Mutating a minibinder against a bacterial taurine–pyruvate aminotransferase

The starting design is an 81-residue helical minibinder that lays its first two helices against a bacterial taurine–pyruvate aminotransferase. Every structure and every effect on binding described here is computed, and none is measured.

Target sequence: MACAVALANIQIIQSQNLVGHVHDDVGPYLAEAYALLGEHPLVGAAETCGLMGALLLVQDKAKLTPFDAAVGIGMVCRGHCFANGLIMRAVGNRMIIAPPLVITRRQIDEMVALIRRCLDLTLADVRRNGWDR

Starting design: GLSEDVKEFIKEYVQFLMKHLTGEDEEDQIFLTGVIQEMLEDFGGPNEEAIDEMKEIFKEYMSESSFKVAEKAVEHHRHHH

A model of the two together, with the target as the first chain:
């Protein structure tokens, strides 16, 4: 009885500390870093919620022209991510991440650098294969 | 149970997931399972009341296919706690 109450109180404190960690520290940090990814030629939109992020990959950034579904651009980028140790979900032309809530600012920097590298590799594939035309 | 701040956080996360995932193909289900399992561990742990409250949030804000994934994740979590 006393132990069960103590465990419930510890979980409430840990949960509120995690929400605080995200809202006051790493969430805003990730949001700024992710917005900079929106400057990449392949990125038509960059969106975050807490530590989750989504990138929309586009053929033409000015017109937000989607890639032909047959290209599988999300899967191409996901392949580069997996080869570089980053797990990411590709849904059509979107790339989605959900890092753990305990992620640090340093780990965010490493993750975003990997995402940028994978976008560069994907862009090279696009140009090599003529998918931008 | 869960504090109101934690409930709102989970709701926002679920809504973001529903915006970007369908929950129907195998890769969506694997990804969704991983995120849900982490939330169950981070916010629920062994606390059955917290897990029930999370399940109610999943039921309310998830698509039918995604909630089936969440329901399995809740069952798995309880079996291992």
């Amino acid at each position: 009885m006393a132990c069960a109450v103590a465990l419930a109180n510890i979980q409430i404190i840990q949960s509120q500390n995690l929400v605080g960690h995200v809202h006051d520290d790493v969430g805003p940090y990730l949001a700024e870093a992710y917005a900079l990814l929106g400057e990449h030629p392949l990125v038509g939109a960059a969106e975050t919620c807490g530590l989750m992020g989504a990138l929309l990959l586009v053929q033409d950034k000015a017109k937000l022209t989607p890639f032909d579904a047959a290209v599988g651009i999300g899967m191409v980028c996901r392949g580069h991510c997996f080869a570089n140790g980053l797990i990411m979900r590709a849904v059509g032309n979107r790339m989605i991440i959900a890092p753990p809530l305990v992620i640090t600012r340093r780990q965010i920097d490493e993750m975003v650098a990997l995402i940028r590298r994978c976008l560069d590799l994907t862009l090279a594939d696009v140009r090599r294969n003529g998918w931008d035309r | 149970g869960l504090s109101e701040d934690v409930k709102e956080f989970i709701k926002e996360y679920v809504q973001f997931l529903m915006k970007h995932l369908t929950g129907e193909d195998e890769e969506d289900q694997i990804f969704l399972t991983g995120v849900i399992q982490e939330m169950l561990e981070d916010f629920g742990g062994p606390n059955e009341e917290a897990i029930d409250e999370m399940k109610e949030i999943f039921k309310e804000y998830m698509s039918e296919s995604s909630f089936k994934v969440a329901e399995k994740a809740v069952e798995h979590h309880r079996h291992h706690h």

On binder helix 1, Phe9 rests against target Val19, Val22, His23 and Leu101, while Tyr13, Phe16 and Leu17 gather around target Met52. Binder Asp25, Glu27 and Asp28 form salt bridges with target Arg89. Along helix 2, binder Phe31, Glu38, Asp42 and Phe43 run from target Ile96 past Leu101 to Leu18. Mutations always refer to the binder, and each trial modifies the best design so far, the incumbent.

1. Is predicted binding diminished in the Phe16Ile/Phe31Leu/Pro46Phe variant? Result: Yes, greatly, and no reliable pose emerges. In the incumbent, Phe16 covers target Glu47, Thr48, Cys49, Met52 and Gly53, and Phe31 covers target Arg89 and Ile96 through Ala98. Smaller aliphatic side chains may cover these surfaces poorly, but the three mutations cannot be judged separately.

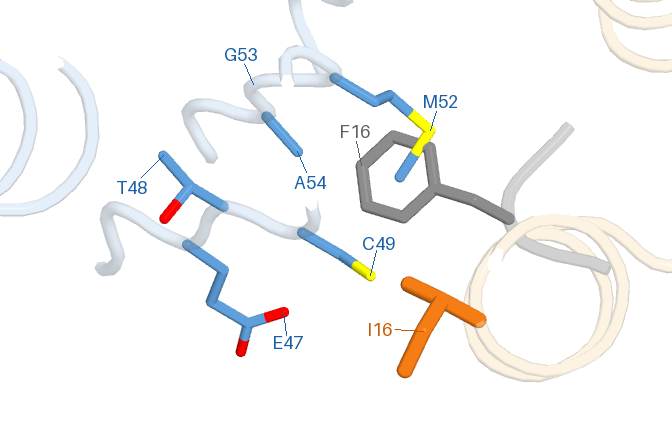
Phe16Ile near target Glu47, Cys49 and Met52, with the old side chain in gray, the new one in orange and target residues in blue. Dashes in these pictures mark polar contacts in a single prediction; some don't hold up in repeat predictions, and the text doesn't count them.

2. Can the Leu17Met variant out-bind the incumbent in the prediction? Result: No, it ties. Both side chains lie against target Met52, so one flexible hydrophobic residue seems to serve as well as the other. Leu17 stays.

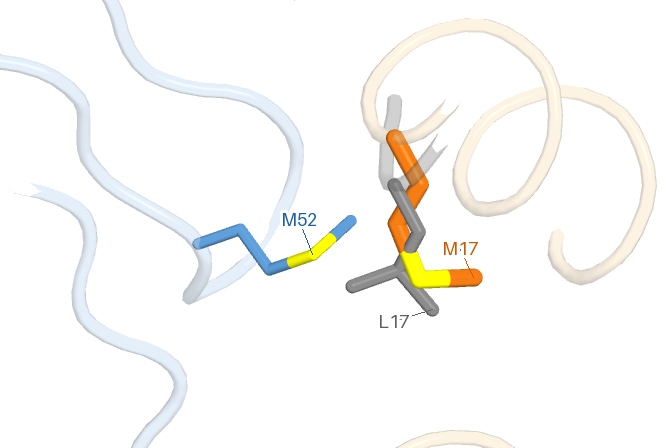
Leu17Met beside target Met52.

3. With Phe16Gly/Leu17Val/Glu27Val, would you expect a stronger or weaker binder? Result: Much weaker, with no dependable predicted pose. Glycine removes the ring at 16, valine shortens the side chain facing target Met52, and Val27 cannot replace the salt bridges to target Arg78 and Arg89. Any of these could contribute.

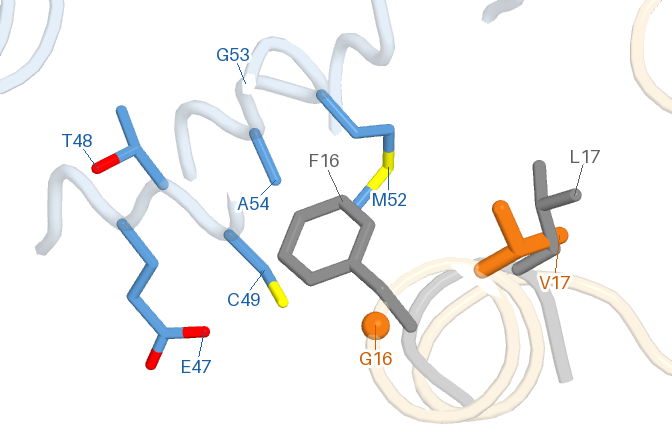
Phe16Gly and Leu17Val near target Cys49, Met52 and Gly53.

4. Is any binding benefit predicted from Phe16Arg? Result: None; it is a severe liability. Arginine still reaches target Cys49 and Met52 but leaves Glu47, Thr48 and Gly53. Binder Tyr13 also loses its hydrogen bond, and binder Lys19 its salt bridge to target Glu47. This single mutation suggests that the patch favors a broad nonpolar ring over a charged chain.

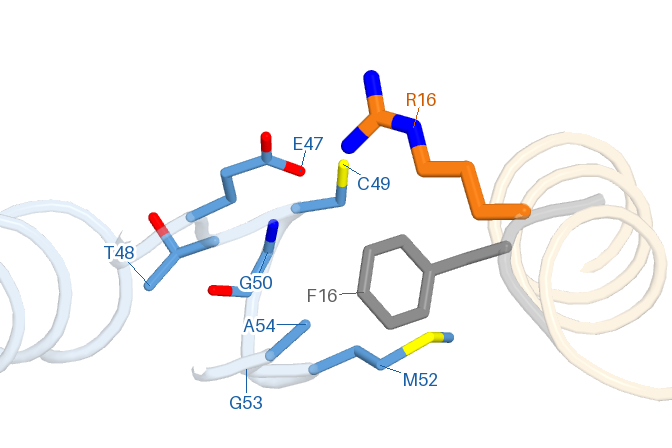
Phe16Arg near target Glu47, Cys49, Met52 and Gly53.

5. Is modelled binding diminished by Phe9Tyr/Leu17Tyr/Pro46Gly? Result: Yes, sharply. Tyr9 loses target His23, Tyr17 still meets Met52, and Gly46 gives up a faint touch on target Gln11. The unchanged binder Tyr13 loses its hold on target Cys49, Leu51 and Leu101. The larger side chains may displace helix 1, though no single mutation can be blamed.

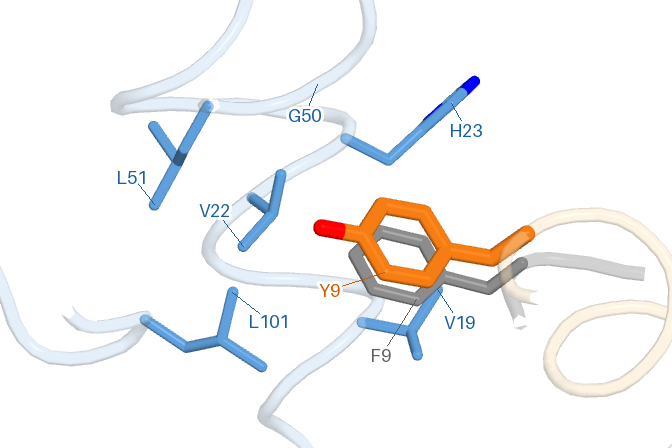
Phe9Tyr near target Val19, Val22, His23 and Leu101.

6. Is the Tyr13Leu/Asp28Glu/Pro46Gly variant predicted to out-bind the incumbent? Result: No, it ties. Leu13 keeps target Cys49 and Met52 but loses Leu101 and the hydrogen bond to the Leu51 backbone. Glu28 trades a salt bridge with target Arg89 for contact with Val91, while binder His20 gains a hydrogen bond to target Glu47. Gains may offset losses, and the starting design remains the incumbent.

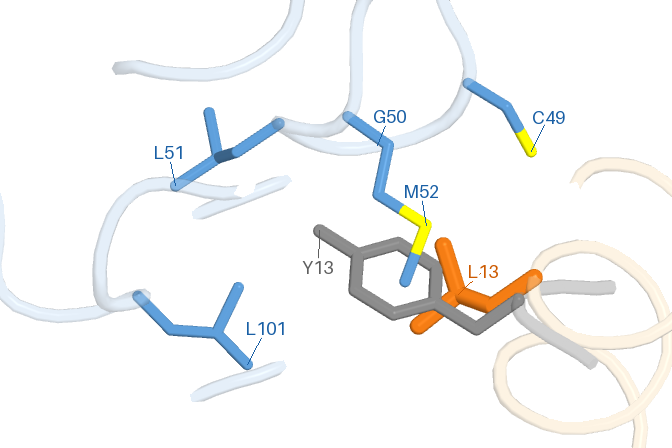
Tyr13Leu near target Cys49, Leu51, Met52 and Leu101.

7. If Asp42Tyr were made, would you predict a stronger or weaker binder? Result: Stronger. Aspartate touches target Leu18, whereas tyrosine reaches Val102 as well. A ring plausibly suits these nonpolar neighbors better than a carboxylate does. Elsewhere, binder Glu38 settles against target Leu101, and binder His20 hydrogen-bonds to target Glu47. This variant becomes the incumbent.

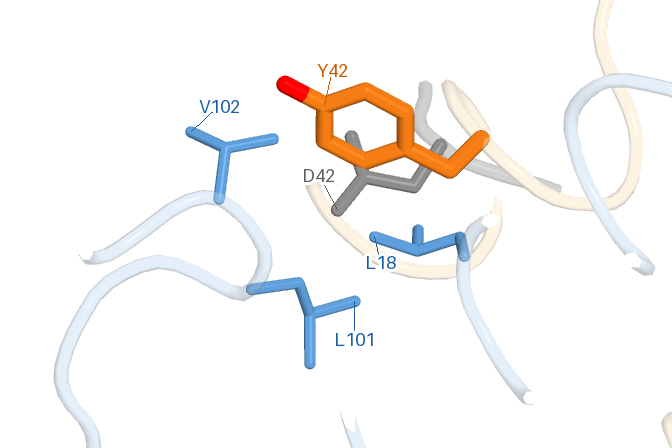
Asp42Tyr near target Leu18, Leu101 and Val102.

8. Does Glu38Asn bring any computed binding benefit? Result: None; it is a liability. Glutamate lies along target Pro100 and Leu101 and hydrogen-bonds to the Leu101 backbone. Asparagine makes no lasting contact, probably because it is too short.

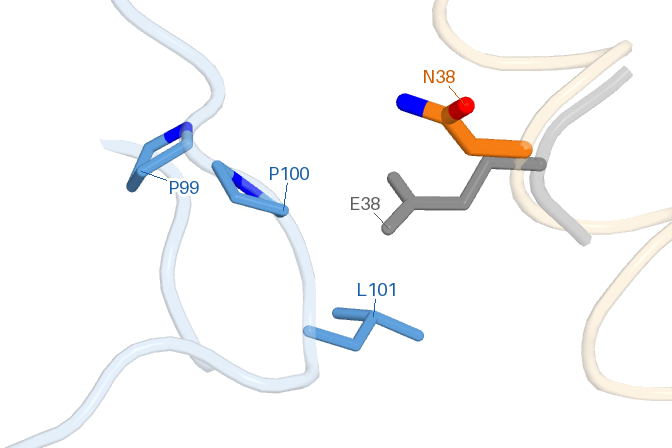
Glu38Asn near target Pro99, Pro100 and Leu101.

9. Is predicted binding diminished in the Phe9Leu variant? Result: No, it is essentially undiminished. Leucine keeps target Val19 and touches His23 in place of Val22 and Leu101. Binder Asp5 and Val6 move against target Val19, perhaps compensating for the smaller side chain. Phe9 is retained.

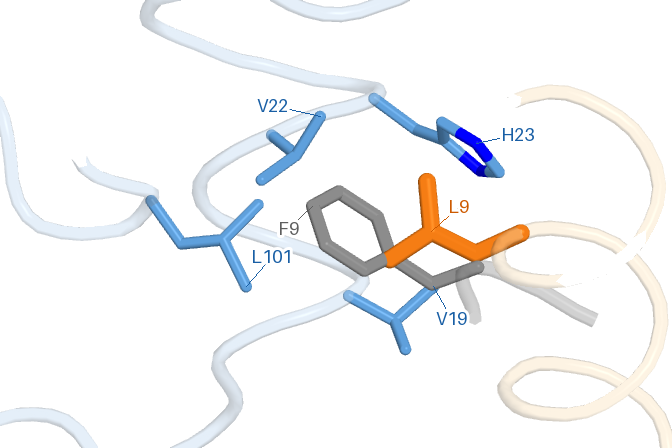
Phe9Leu near target Val19, Val22, His23 and Leu101.

10. Can the Tyr13Trp variant out-bind the incumbent in the model? Result: No, it falls far short. Tryptophan keeps target Met52 and Leu101 but loses Cys49 and the hydrogen bond to Leu51. Since leucine also lacks that bond in trial 6, which ties, the rigid bulk of tryptophan is the likelier cause.

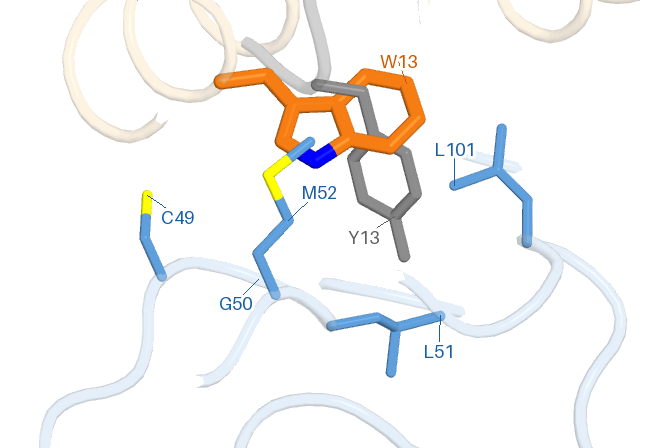
Tyr13Trp near target Cys49, Leu51, Met52 and Leu101.

11. Would you expect Asn47Asp to give a stronger or weaker binder? Result: Neither; the prediction is comparable to before. This loop position only grazes the target, at Gln11 before and Ala8 after, so its charge probably matters little. Asn47 stays.

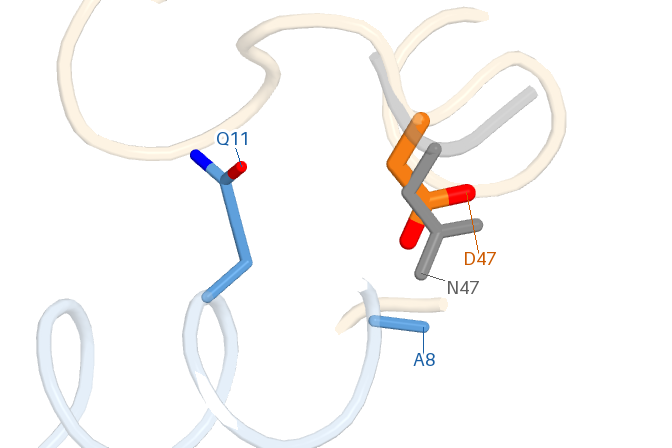
Asn47Asp near target Ala8 and Gln11.

12. Is there any binding benefit from Tyr13Arg? Result: Yes, a predicted benefit. Arginine keeps target Met52 and Leu101, gives up Cys49, and hydrogen-bonds to the backbone of Gly50 instead of Leu51. Its flexible stem may fit where tryptophan cannot while carrying a hydrogen-bond donor to the backbone. Arg13 joins Tyr42 in the incumbent.

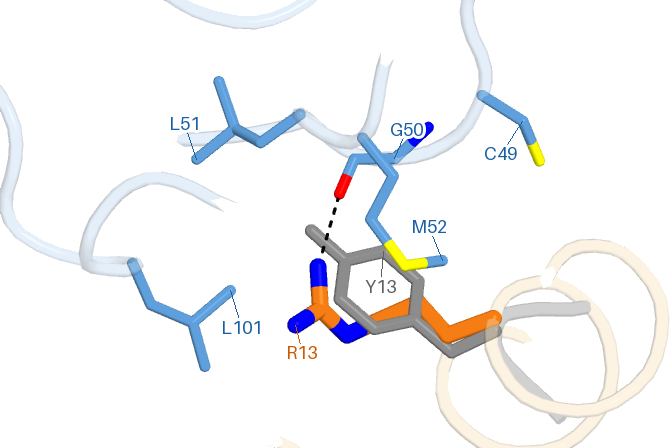
Tyr13Arg near target Gly50, Leu51, Met52 and Leu101.

13. Is computed binding diminished by Gly44Ala? Result: No, it is about the same. Neither the incumbent's glycine nor the alanine holds a contact with the target, so the added methyl group apparently has little to affect. Gly44 is kept.

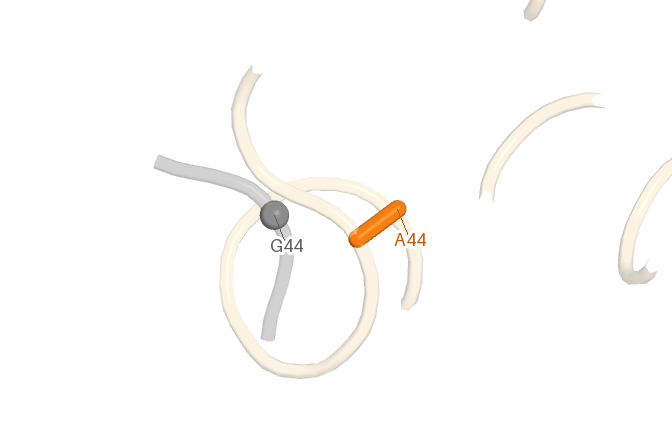
Gly44Ala, with no target residue close enough to be drawn.

14. Should the Glu38Ile variant be expected to out-bind the incumbent? Result: No, it falls far short. Isoleucine touches target Leu101 but loses Pro100 and the backbone hydrogen bond, and binder Glu27 loses its salt bridge to target Arg78. Together with trial 8, this suggests that position 38 needs both reach and a polar tip.

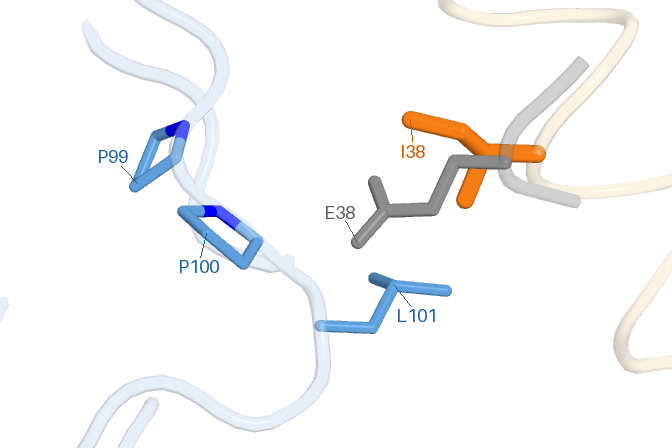
Glu38Ile near target Pro99, Pro100 and Leu101.

15. If Phe16Gln/Leu17Lys/Leu21Val were made, would the predicted binder be stronger or weaker? Result: Far weaker, and the model finds no trustworthy placement. Polar side chains replace two hydrophobic ones around target Met52, while Leu21 only brushes target Arg89 and Val91 to begin with. The outcome agrees with the other Phe16 replacements without isolating a cause.

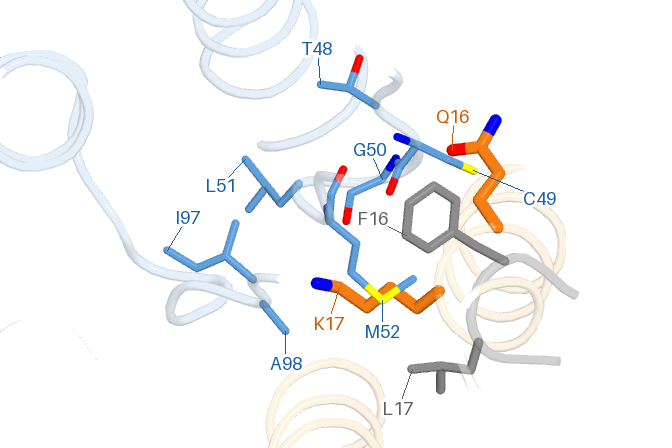
Phe16Gln and Leu17Lys, laid onto the incumbent's pose, near target Cys49 and Met52.

16. Is any binding benefit expected from His20Glu? Result: No benefit and no harm. Histidine hydrogen-bonds to target Glu47 and touches Ala54 and Ile96. Glutamate keeps Ile96 and forms a salt bridge with target Arg94, but sits close to the like-charged Glu47. Attraction and repulsion may cancel, and His20 stays.

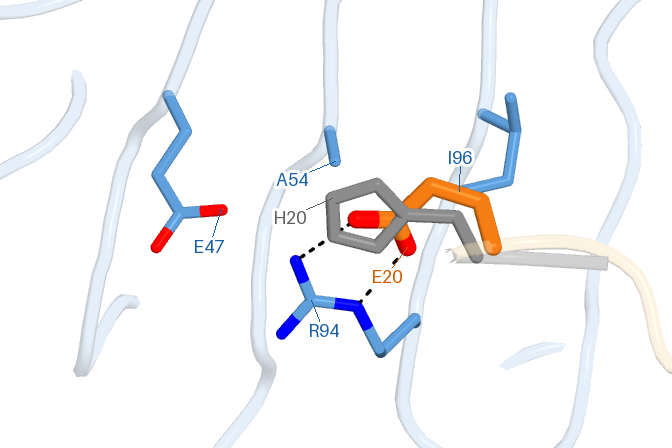
His20Glu near target Glu47, Ala54, Arg94 and Ile96.

17. Is predicted binding diminished in the Ser3Arg/His20Phe/Glu49Lys variant? Result: No; it is enhanced. Arg3 hydrogen-bonds to the backbone of target Gln16, which serine hardly reaches. Phe20 gives up the hydrogen bond to target Glu47 and lies against Ala54, Arg94 and Ile96. Binder position 49 has no regular target contact either way. The credit cannot be divided, and all three mutations enter the incumbent.

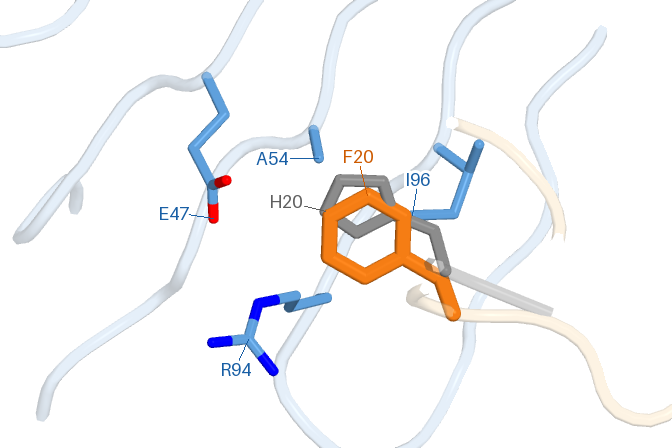
His20Phe near target Glu47, Ala54, Arg94 and Ile96.

18. Can the Phe31Tyr variant out-bind the incumbent in the prediction? Result: No, it falls short. Tyrosine adds contacts with target Met88 and Ile97 and hydrogen bonds to the backbone of Ile96 and Ala98, while binder Arg3 loses its bond to target Gln16. The local contacts do not explain the decline, although burying a hydroxyl may carry a cost.

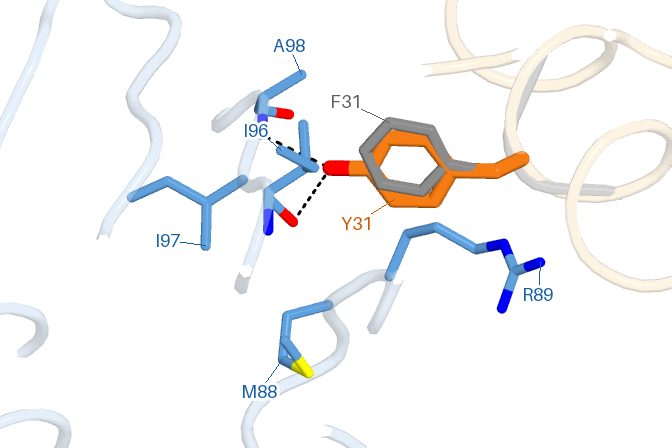
Phe31Tyr near target Met88, Arg89, Ile96 and Ala98.

The best design overall comes from trial 17 and carries Ser3Arg/Tyr13Arg/His20Phe/Asp42Tyr/Glu49Lys. It is predicted to bind far better than the starting design, with a confidently modelled interface.

Final design: GLREDVKEFIKERVQFLMKFLTGEDEEDQIFLTGVIQEMLEYFGGPNEKAIDEMKEIFKEYMSESSFKVAEKAVEHHRHHH

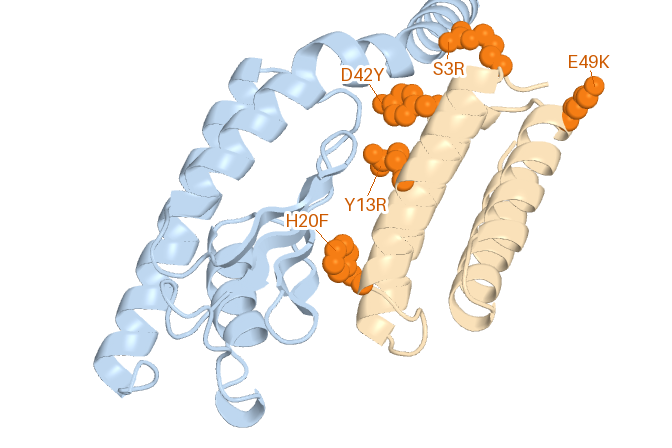
The final complex, with the target in pale blue, the binder in pale orange and side chains that differ from the start as orange spheres.

The predictions favor a largely hydrophobic interface built on binder Phe16 over the target surface around Met52 and Phe31 against target Ile96 and Ala98. They also favor Glu38 reaching the target Leu101 backbone and Tyr42 spanning target Leu18 and Val102. Arginine does best at binder position 13, although its hydrogen bond to target Gly50 is not seen in the final model. Arg3, Phe20 and Lys49 are supported only as a group.

Binder position 9 accepts phenylalanine or leucine, and position 17 leucine or methionine. The final design keeps its acidic residues facing target Arg78 and Arg89, but none is tested alone. The predictions argue against replacing Phe16, and against tryptophan at 13, tyrosine at 31, and asparagine or isoleucine at 38.